Reshaping a minibinder against a Streptomyces PASTA domain

The surface our binder covers is a largely nonpolar patch of short strands and loops on a PASTA domain-containing protein from Streptomyces. The binder, a 91-residue miniprotein, lays its fourth and fifth helices across it. Every structure and outcome here is computed: plausible, but untested by experiment.

Here is the target: MSATSDTAAHEVPAPARSDFVVRAPEALPVTVPGVVGKNLQAAQEEARAAGFSFRSSDALGQSRTQATVQDWKVCSQVPAAGMRLATGIGLVLSAVKLEESCP

And here is the starting binder, our first lead: SLERILRALKSVLERAEDNAKAITRDIRRVFEENGLKEMLKKMSEEEKAKAYSRIFKVVSDTLYDKYGEGNRKLIMDVGSGLSELIIELNQ

This is the structural model for those sequences.
Amino acid sequence: MSATSDTAAHEVPAPARSDFVVRAPEALPVTVPGVVGKNLQAAQEEARAAGFSFRSSDALGQSRTQATVQDWKVCSQVPAAGMRLATGIGLVLSAVKLEESCP
Amino acid sequence: SLERILRALKSVLERAEDNAKAITRDIRRVFEENGLKEMLKKMSEEEKAKAYSRIFKVVSDTLYDKYGEGNRKLIMDVGSGLSELIIELNQ
């Protein structure tokens, strides 16, 4: 038994914004943070704070699940720290367990 | 034009062997042969950022399409080399 509201009636749109002109977001340069050598949890927080999405992978190529991010450390990042890029680029990180060596 | 560079990058990467240093050298050659550095001198910081993002996207998409999940290390290594090339161009 499920009760869902699936009415497809169109509502009158909310009033247009006032005289303030809303421009399409411009792609402003953002500086890539440096996260190599950091705990993966800290690296993810820094990337998010700088406005970057991120993906991380197992630097040893074993495709292990990184469920507990504080158990991992960053071995490499792309793009490099300090580059100025348009928003919308994701950081790609590689990581190993804290007790492992970066390849 | 930037479009010419992007097409050249795709072509070079589609023919490349899976050697990150060789791929990075091929990318540098495309940049040099098509005058990317001179084009960048005429761009604003916003235009440069957009150009770099498009370059990264073409390189990433092309390598992923060619090698997929089976060679993430190669893609990361080329990405690192590309980052270095772009930093060099801004000097």
């Amino acid at each position: 038994m499920s009760a869902t509201s699936d009415t497809a009636a169109h509502e009158v749109p909310a009033p247009a914004r006032s005289d303030f002109v809303v421009r399409a977001p411009e792609a402003l340069p953002v500086t890539v943070p440096g996260v190599v050598g950091k705990n993966l949890q800290a690296a993810q927080e820094e990337a998010r704070a700088a406005g970057f999405s991120f993906r991380s992978s197992d630097a040893l190529g074993q495709s292990r699940t990184q469920a507990t991010v504080q158990d991992w450390k960053v071995c490499s990042q792309v793009p490099a720290a300090g580059m100025r890029l348009a928003t919308g680029i994701g950081l790609v990180l590689s990581a190993v367990k804290l007790e492992e060596s970066c390849p | 034009s930037l479009e010419r560079i992007l097409r050249a990058l795709k072509s070079v990467l589609e023919r490349a062997e899976d050697n990150a240093k060789a791929i990075t050298r091929d990318i540098r050659r495309v940049f040099e042969e098509n005058g990317l550095k001179e084009m960048l001198k005429k761009m604003s910081e916003e235009e440069k950022a957009k150009a770099y993002s498009r370059i990264f996207k073409v390189v990433s998409d092309t390598l992923y399409d060619k090698y997929g999940e089976g060679n993430r290390k190669l893609i990361m290594d080329v990405g690192s080399g590309l980052s270095e090339l772009i930093i060099e161009l801004n000097q």

Substitutions always refer to the binder, and each round is built on the current lead and compared with it.

Round 1. Predicted binding with S80P worsens. The binder's Ser80, in helix 5, only grazes the target's Gln77 and Val78, yet with proline the model finds no convincing placement. Proline lacks a backbone hydrogen-bond donor and probably distorts the helix.

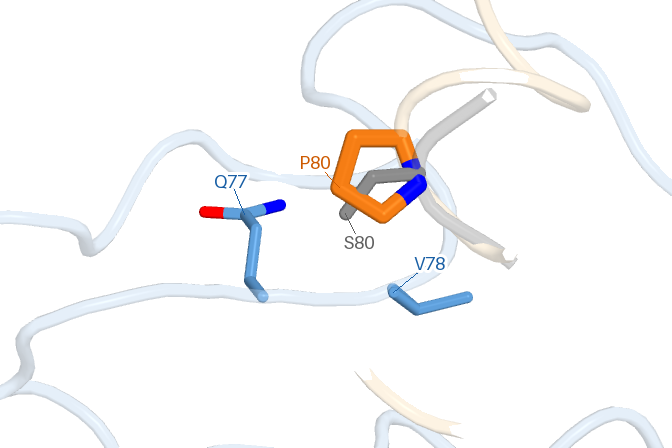
S80P, overlaid on the earlier pose near target Gln77 and Val78, with the old side chain gray, the new one orange and target residues blue. Dashes in these pictures mark polar contacts in a single prediction; a bond that most other predictions lack is treated as absent in the text.

Round 2. With R4E, S83Q and I87L included, the binder is expected to underperform the current lead. Its Arg4, in helix 1, makes no lasting contact, but Ser83 hydrogen-bonds to the backbone of target Ala80, and Ile87 rests against target Met83. The variant's placement is uncertain, and we cannot single out a cause.

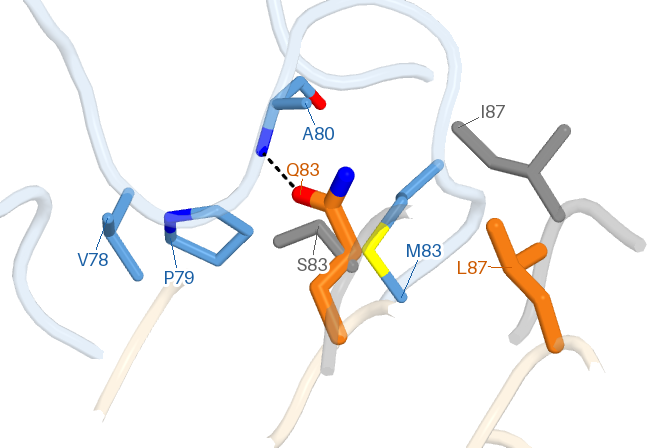
S83Q and I87L beside target Val78, Pro79, Ala80 and Met83.

Round 3. M76L is worth a look, because it impairs predicted binding. The binder's Met76 nestles among the target's Ser76, Val78, Val92 and Leu93. Leucine is also hydrophobic, but shorter and branched, which may explain why no reliable complex emerges.

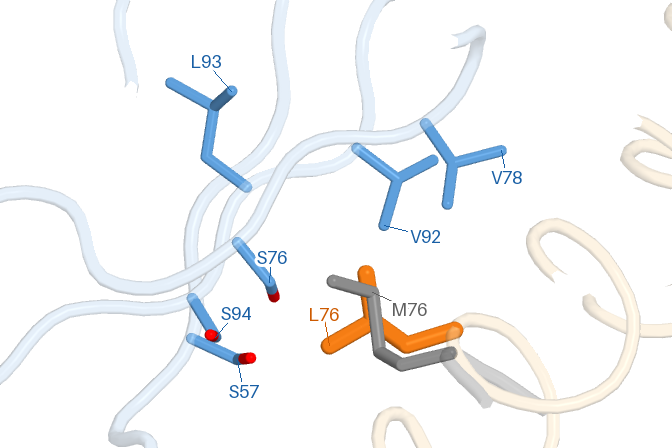
M76L among target Ser76, Val78, Val92 and Leu93.

Round 4. Modelled binding with E45L, S53Q and R72D worsens. The binder's Glu45 and Arg72 merely brush target Pro29 and Ser57, respectively, while Ser53 hydrogen-bonds to the backbone of target Ala86. Glutamine may be too long for that bond, but the variant has no dependable pose, and any of the three could be responsible.

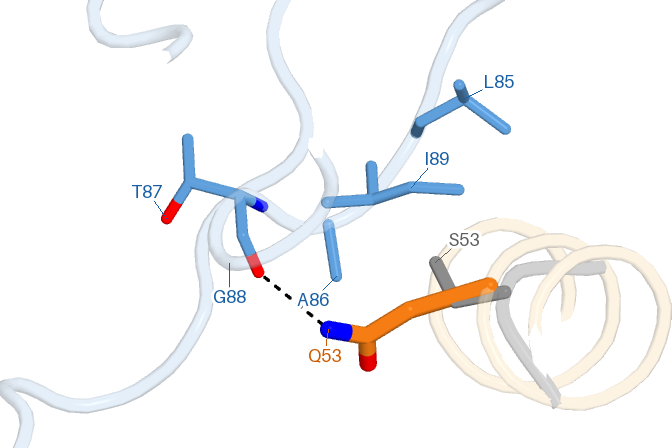
S53Q beside target Leu85, Ala86 and Ile89.

Round 5. Carrying L13A, S80L and I86L, the binder is predicted to fall behind the current lead, with no clear docking arrangement. Its Leu13 lies away from the interface, where alanine might loosen the fold. Ser80 skims the target, and Ile86 leans on target Met83. Again, the effects cannot be separated.

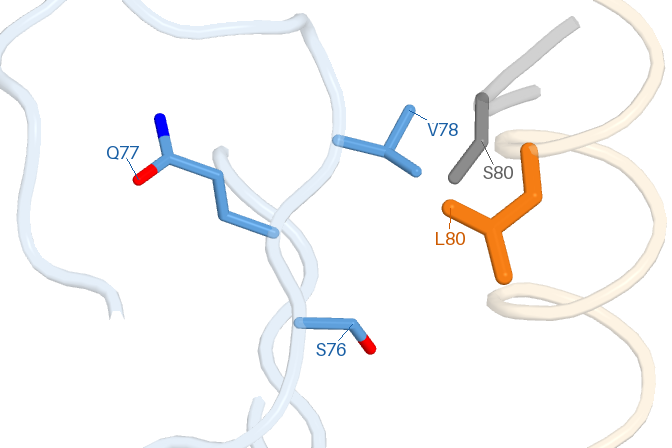
S80L near target Ser76, Gln77 and Val78.

Round 6. F56E deserves a look, because it severely impairs predicted binding. The binder's Phe56, in helix 4, covers the target's Val78, Pro79 and Met83. Glutamate replaces that ring with a charge that would be costly to bury, probably explaining why the model cannot settle on a complex.

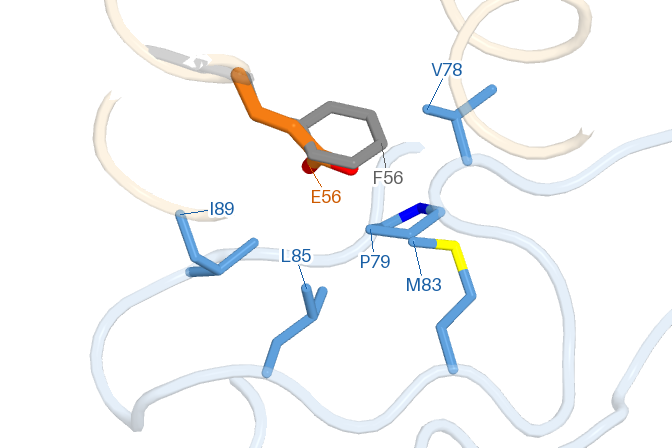
F56E, overlaid on the earlier pose, facing target Val78, Pro79, Met83 and Leu85.

Round 7. Computed binding with G79D worsens. The binder's Gly79 makes glancing contact with target Val78, and the aspartate variant cannot be placed reliably. There may be little room here, particularly for a charge.

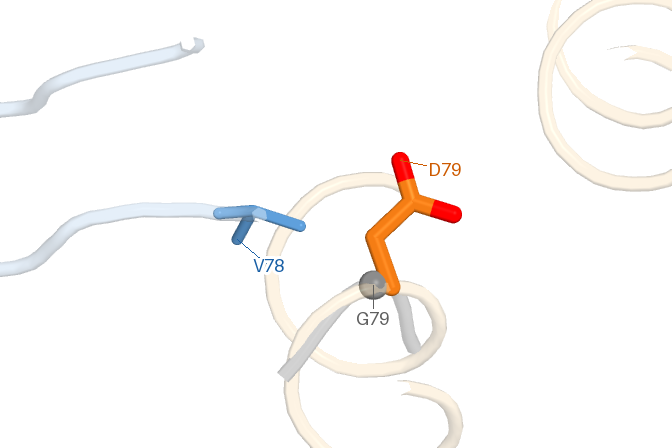
G79D next to target Val78.

Round 8. As long as M76W is included, we expect the binder to trail the current lead. Tryptophan brings a broad, rigid ring to the site by target Val78 and Val92, and the pose becomes uncertain. Since leucine also lost, methionine's slim, flexible shape seems to matter.

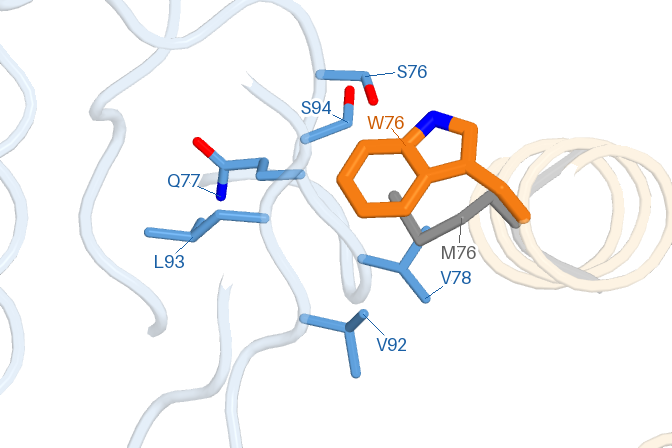
W76 from substitution M76W, overlaid on the earlier pose among target Ser76, Val78, Val92 and Leu93.

Round 9. The combination K50V, Y52F and S83N is worth a look, because it greatly improves predicted binding. The binder's Asn83 keeps serine's hydrogen bond to the target's Ala80 backbone, adds one to the Gln77 backbone, and meets Pro79 and Met83. Binder positions 50 and 52 loosen their contacts with target Ala27 and Leu85, respectively, while Phe56 picks up Leu85. Asparagine is an appealing explanation, but it isn't tested alone. All three enter the current lead.

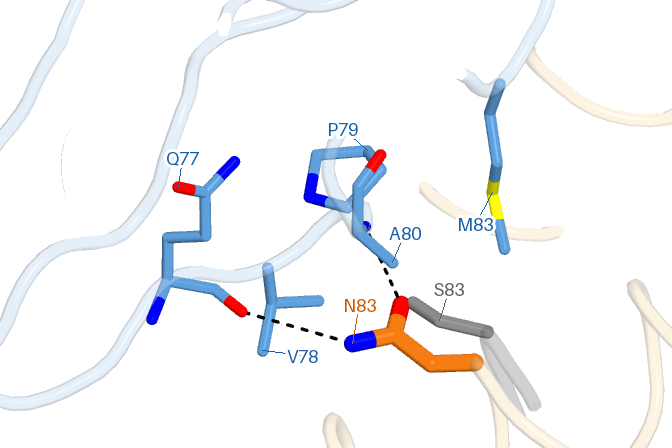
S83N beside target Gln77, Pro79, Ala80 and Met83.

Round 10. Predicted binding with N83D worsens sharply. Aspartate keeps the contacts with target Pro79, Ala80 and Met83, but loses the hydrogen bond to Gln77's backbone. The shape hardly changes, so the likely problem is trading the amide's hydrogen-bond donor for a negative charge.

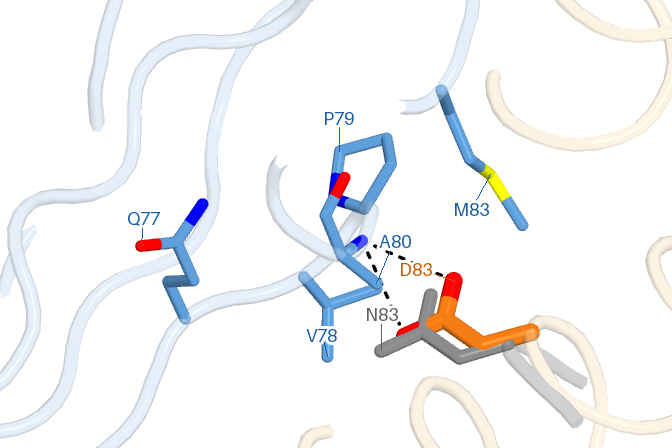
N83D beside target Gln77, Pro79 and Ala80.

Round 11. With S80L included, the binder is expected to outbind the current lead. Where serine only brushed target Val78, leucine settles against it and target Ser76, though binder Met76 gives up its Ser76 contact. Added nonpolar contact probably helps, and we keep Leu80. It also appeared in round 5, so a losing combination can hide a substitution that is useful in another setting.

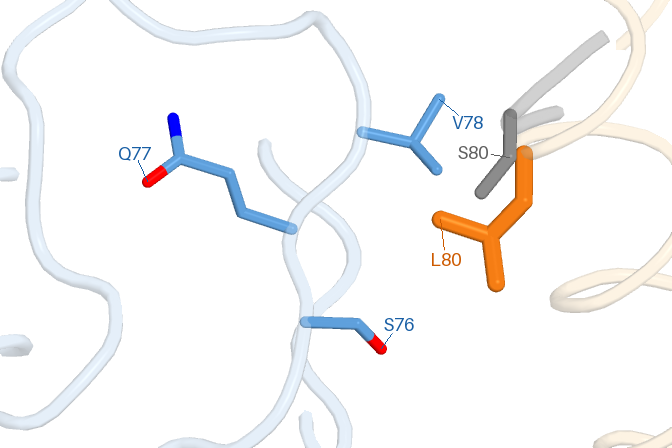
S80L beside target Ser76 and Val78.

Round 12. The set Y67F, N83Q and E84K merits a look, because it strongly impairs modelled binding. Binder positions 67 and 84 make no lasting target contact before or after. Gln83 still bonds to target Ala80 but loses Gln77 and Pro79, and the binder's Ile86 and Ile87 leave target Met83. Suspicion falls on glutamine, though this round cannot isolate it.

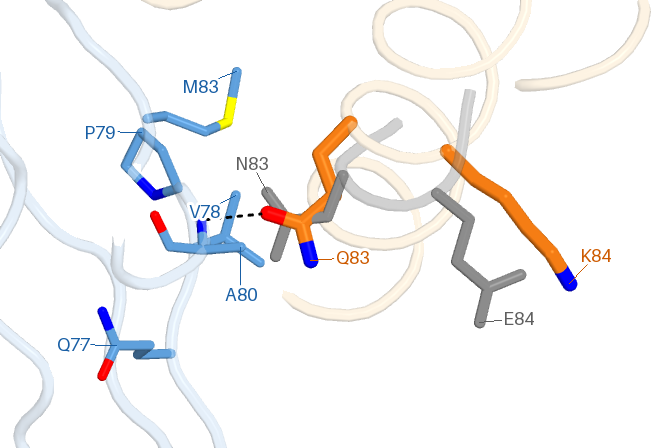
N83Q and E84K near target Gln77, Pro79, Ala80 and Met83.

Round 13. Predicted binding with N83Q alone worsens sharply. The same contacts disappear, and target Ser76 passes from the binder's Leu80 back to Met76. So glutamine suffices for a large loss. It has asparagine's amide, but its extra methylene probably puts that group out of position and nudges the helix.

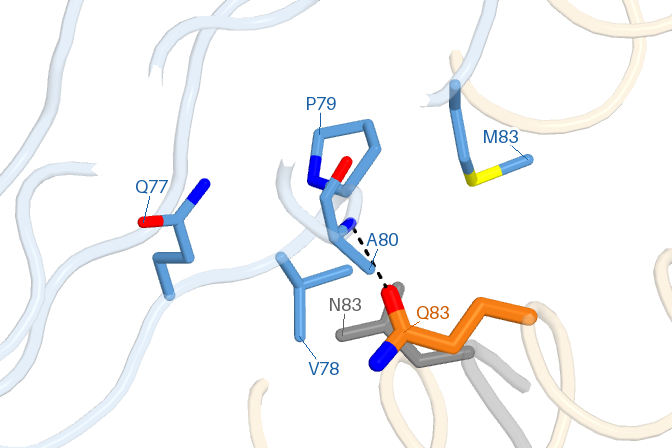
N83Q beside target Gln77, Val78, Pro79 and Ala80.

Round 14. With A49V, S53I and N83F included, the binder is predicted to fall far below the current lead, without a trustworthy pose. Valine adds bulk where binder Ala49 meets target Pro29 and Leu85. Isoleucine and phenylalanine cannot make the side-chain hydrogen bonds of binder Ser53 and Asn83. Any of these could contribute.

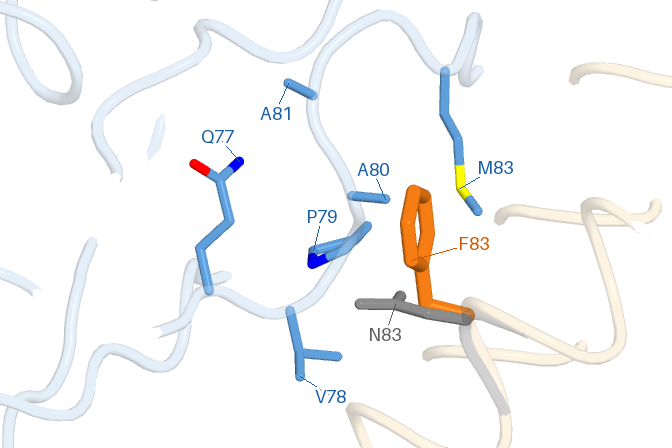
N83F, overlaid on the earlier pose near target Gln77, Pro79, Ala80 and Met83.

Round 15. R72G is worth a look, because it improves predicted binding. The binder's Arg72 lay against target Ser57, which glycine scarcely reaches, while binder Met76 gains contact with target Ser76 and Val78. Removing the long side chain may let helix 5 settle better, though the contacts don't establish that. Gly72 joins the current lead.

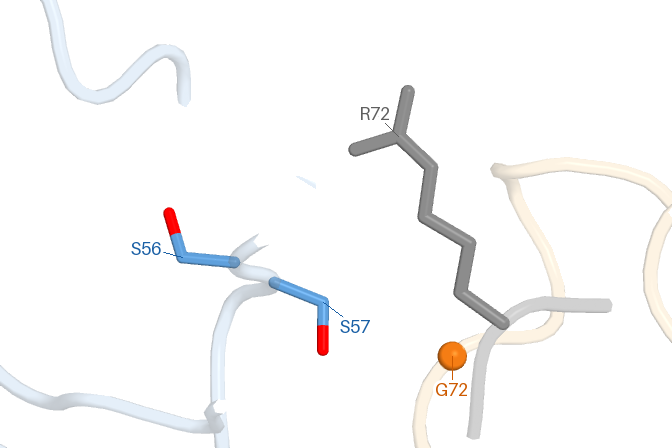
R72G near target Ser56 and Ser57.

Round 16. Computed binding with Y64S worsens. The binder's Tyr64, in helix 4, lies against the target's Arg55 and Val92. Serine forms a hydrogen bond to Arg55 but loses the ring's packing, apparently a poor exchange. Tyrosine stays.

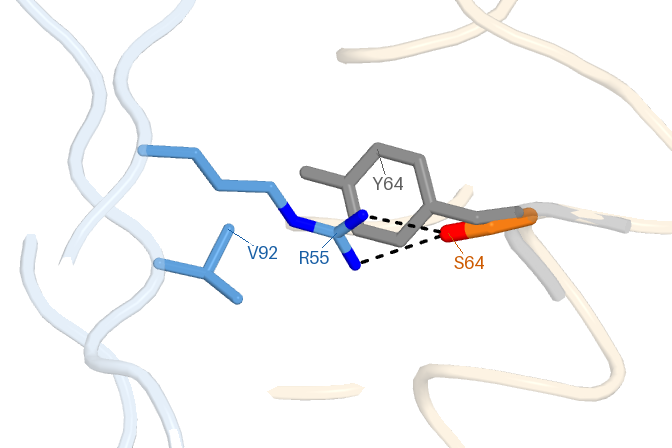
Y64S beside target Arg55 and Val92.

The best design overall is therefore that of round 15, carrying K50V, Y52F, R72G, S80L and S83N. It is predicted to bind far better than the start, with a confidently modelled interface.

Here is its sequence: SLERILRALKSVLERAEDNAKAITRDIRRVFEENGLKEMLKKMSEEEKAVAFSRIFKVVSDTLYDKYGEGNGKLIMDVGLGLNELIIELNQ

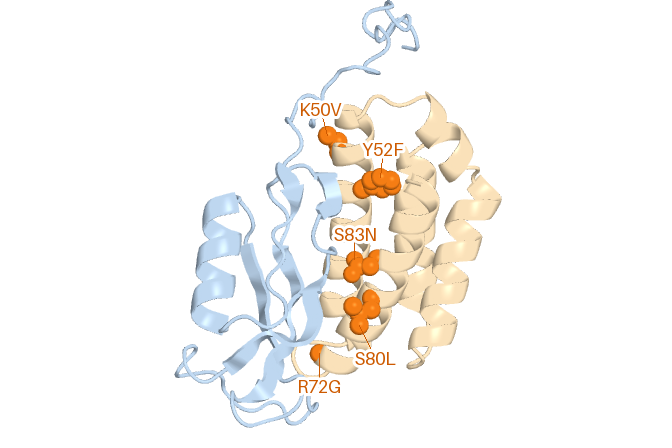
The final complex, with the target pale blue, the binder pale orange and side chains that differ from the start as orange spheres.

So what does this target want? The predictions favor hydrophobic cover for its Val78, Pro79, Met83, Leu85 and Val92. On the binder, that means aromatic Phe56 and Tyr64, flexible Met76 and nonpolar Leu80. Binder Ile86 and Ile87 also contact target Met83, though neither was varied alone.

They also favor precisely sized polar groups facing the target's backbone, above all binder Asn83, which reaches Gln77 and Ala80. Binder Ser53 bonds to target Ala86 and binder Glu69 forms a salt bridge with target Arg55, but their individual value is untested. At binder position 72, glycine is preferred to arginine.

What the predictions discourage in the binder is negative charge at 56, 79 or 83, a longer amide at 83, proline at 80, leucine or tryptophan at 76, and giving up the ring at 64 for a hydrogen bond.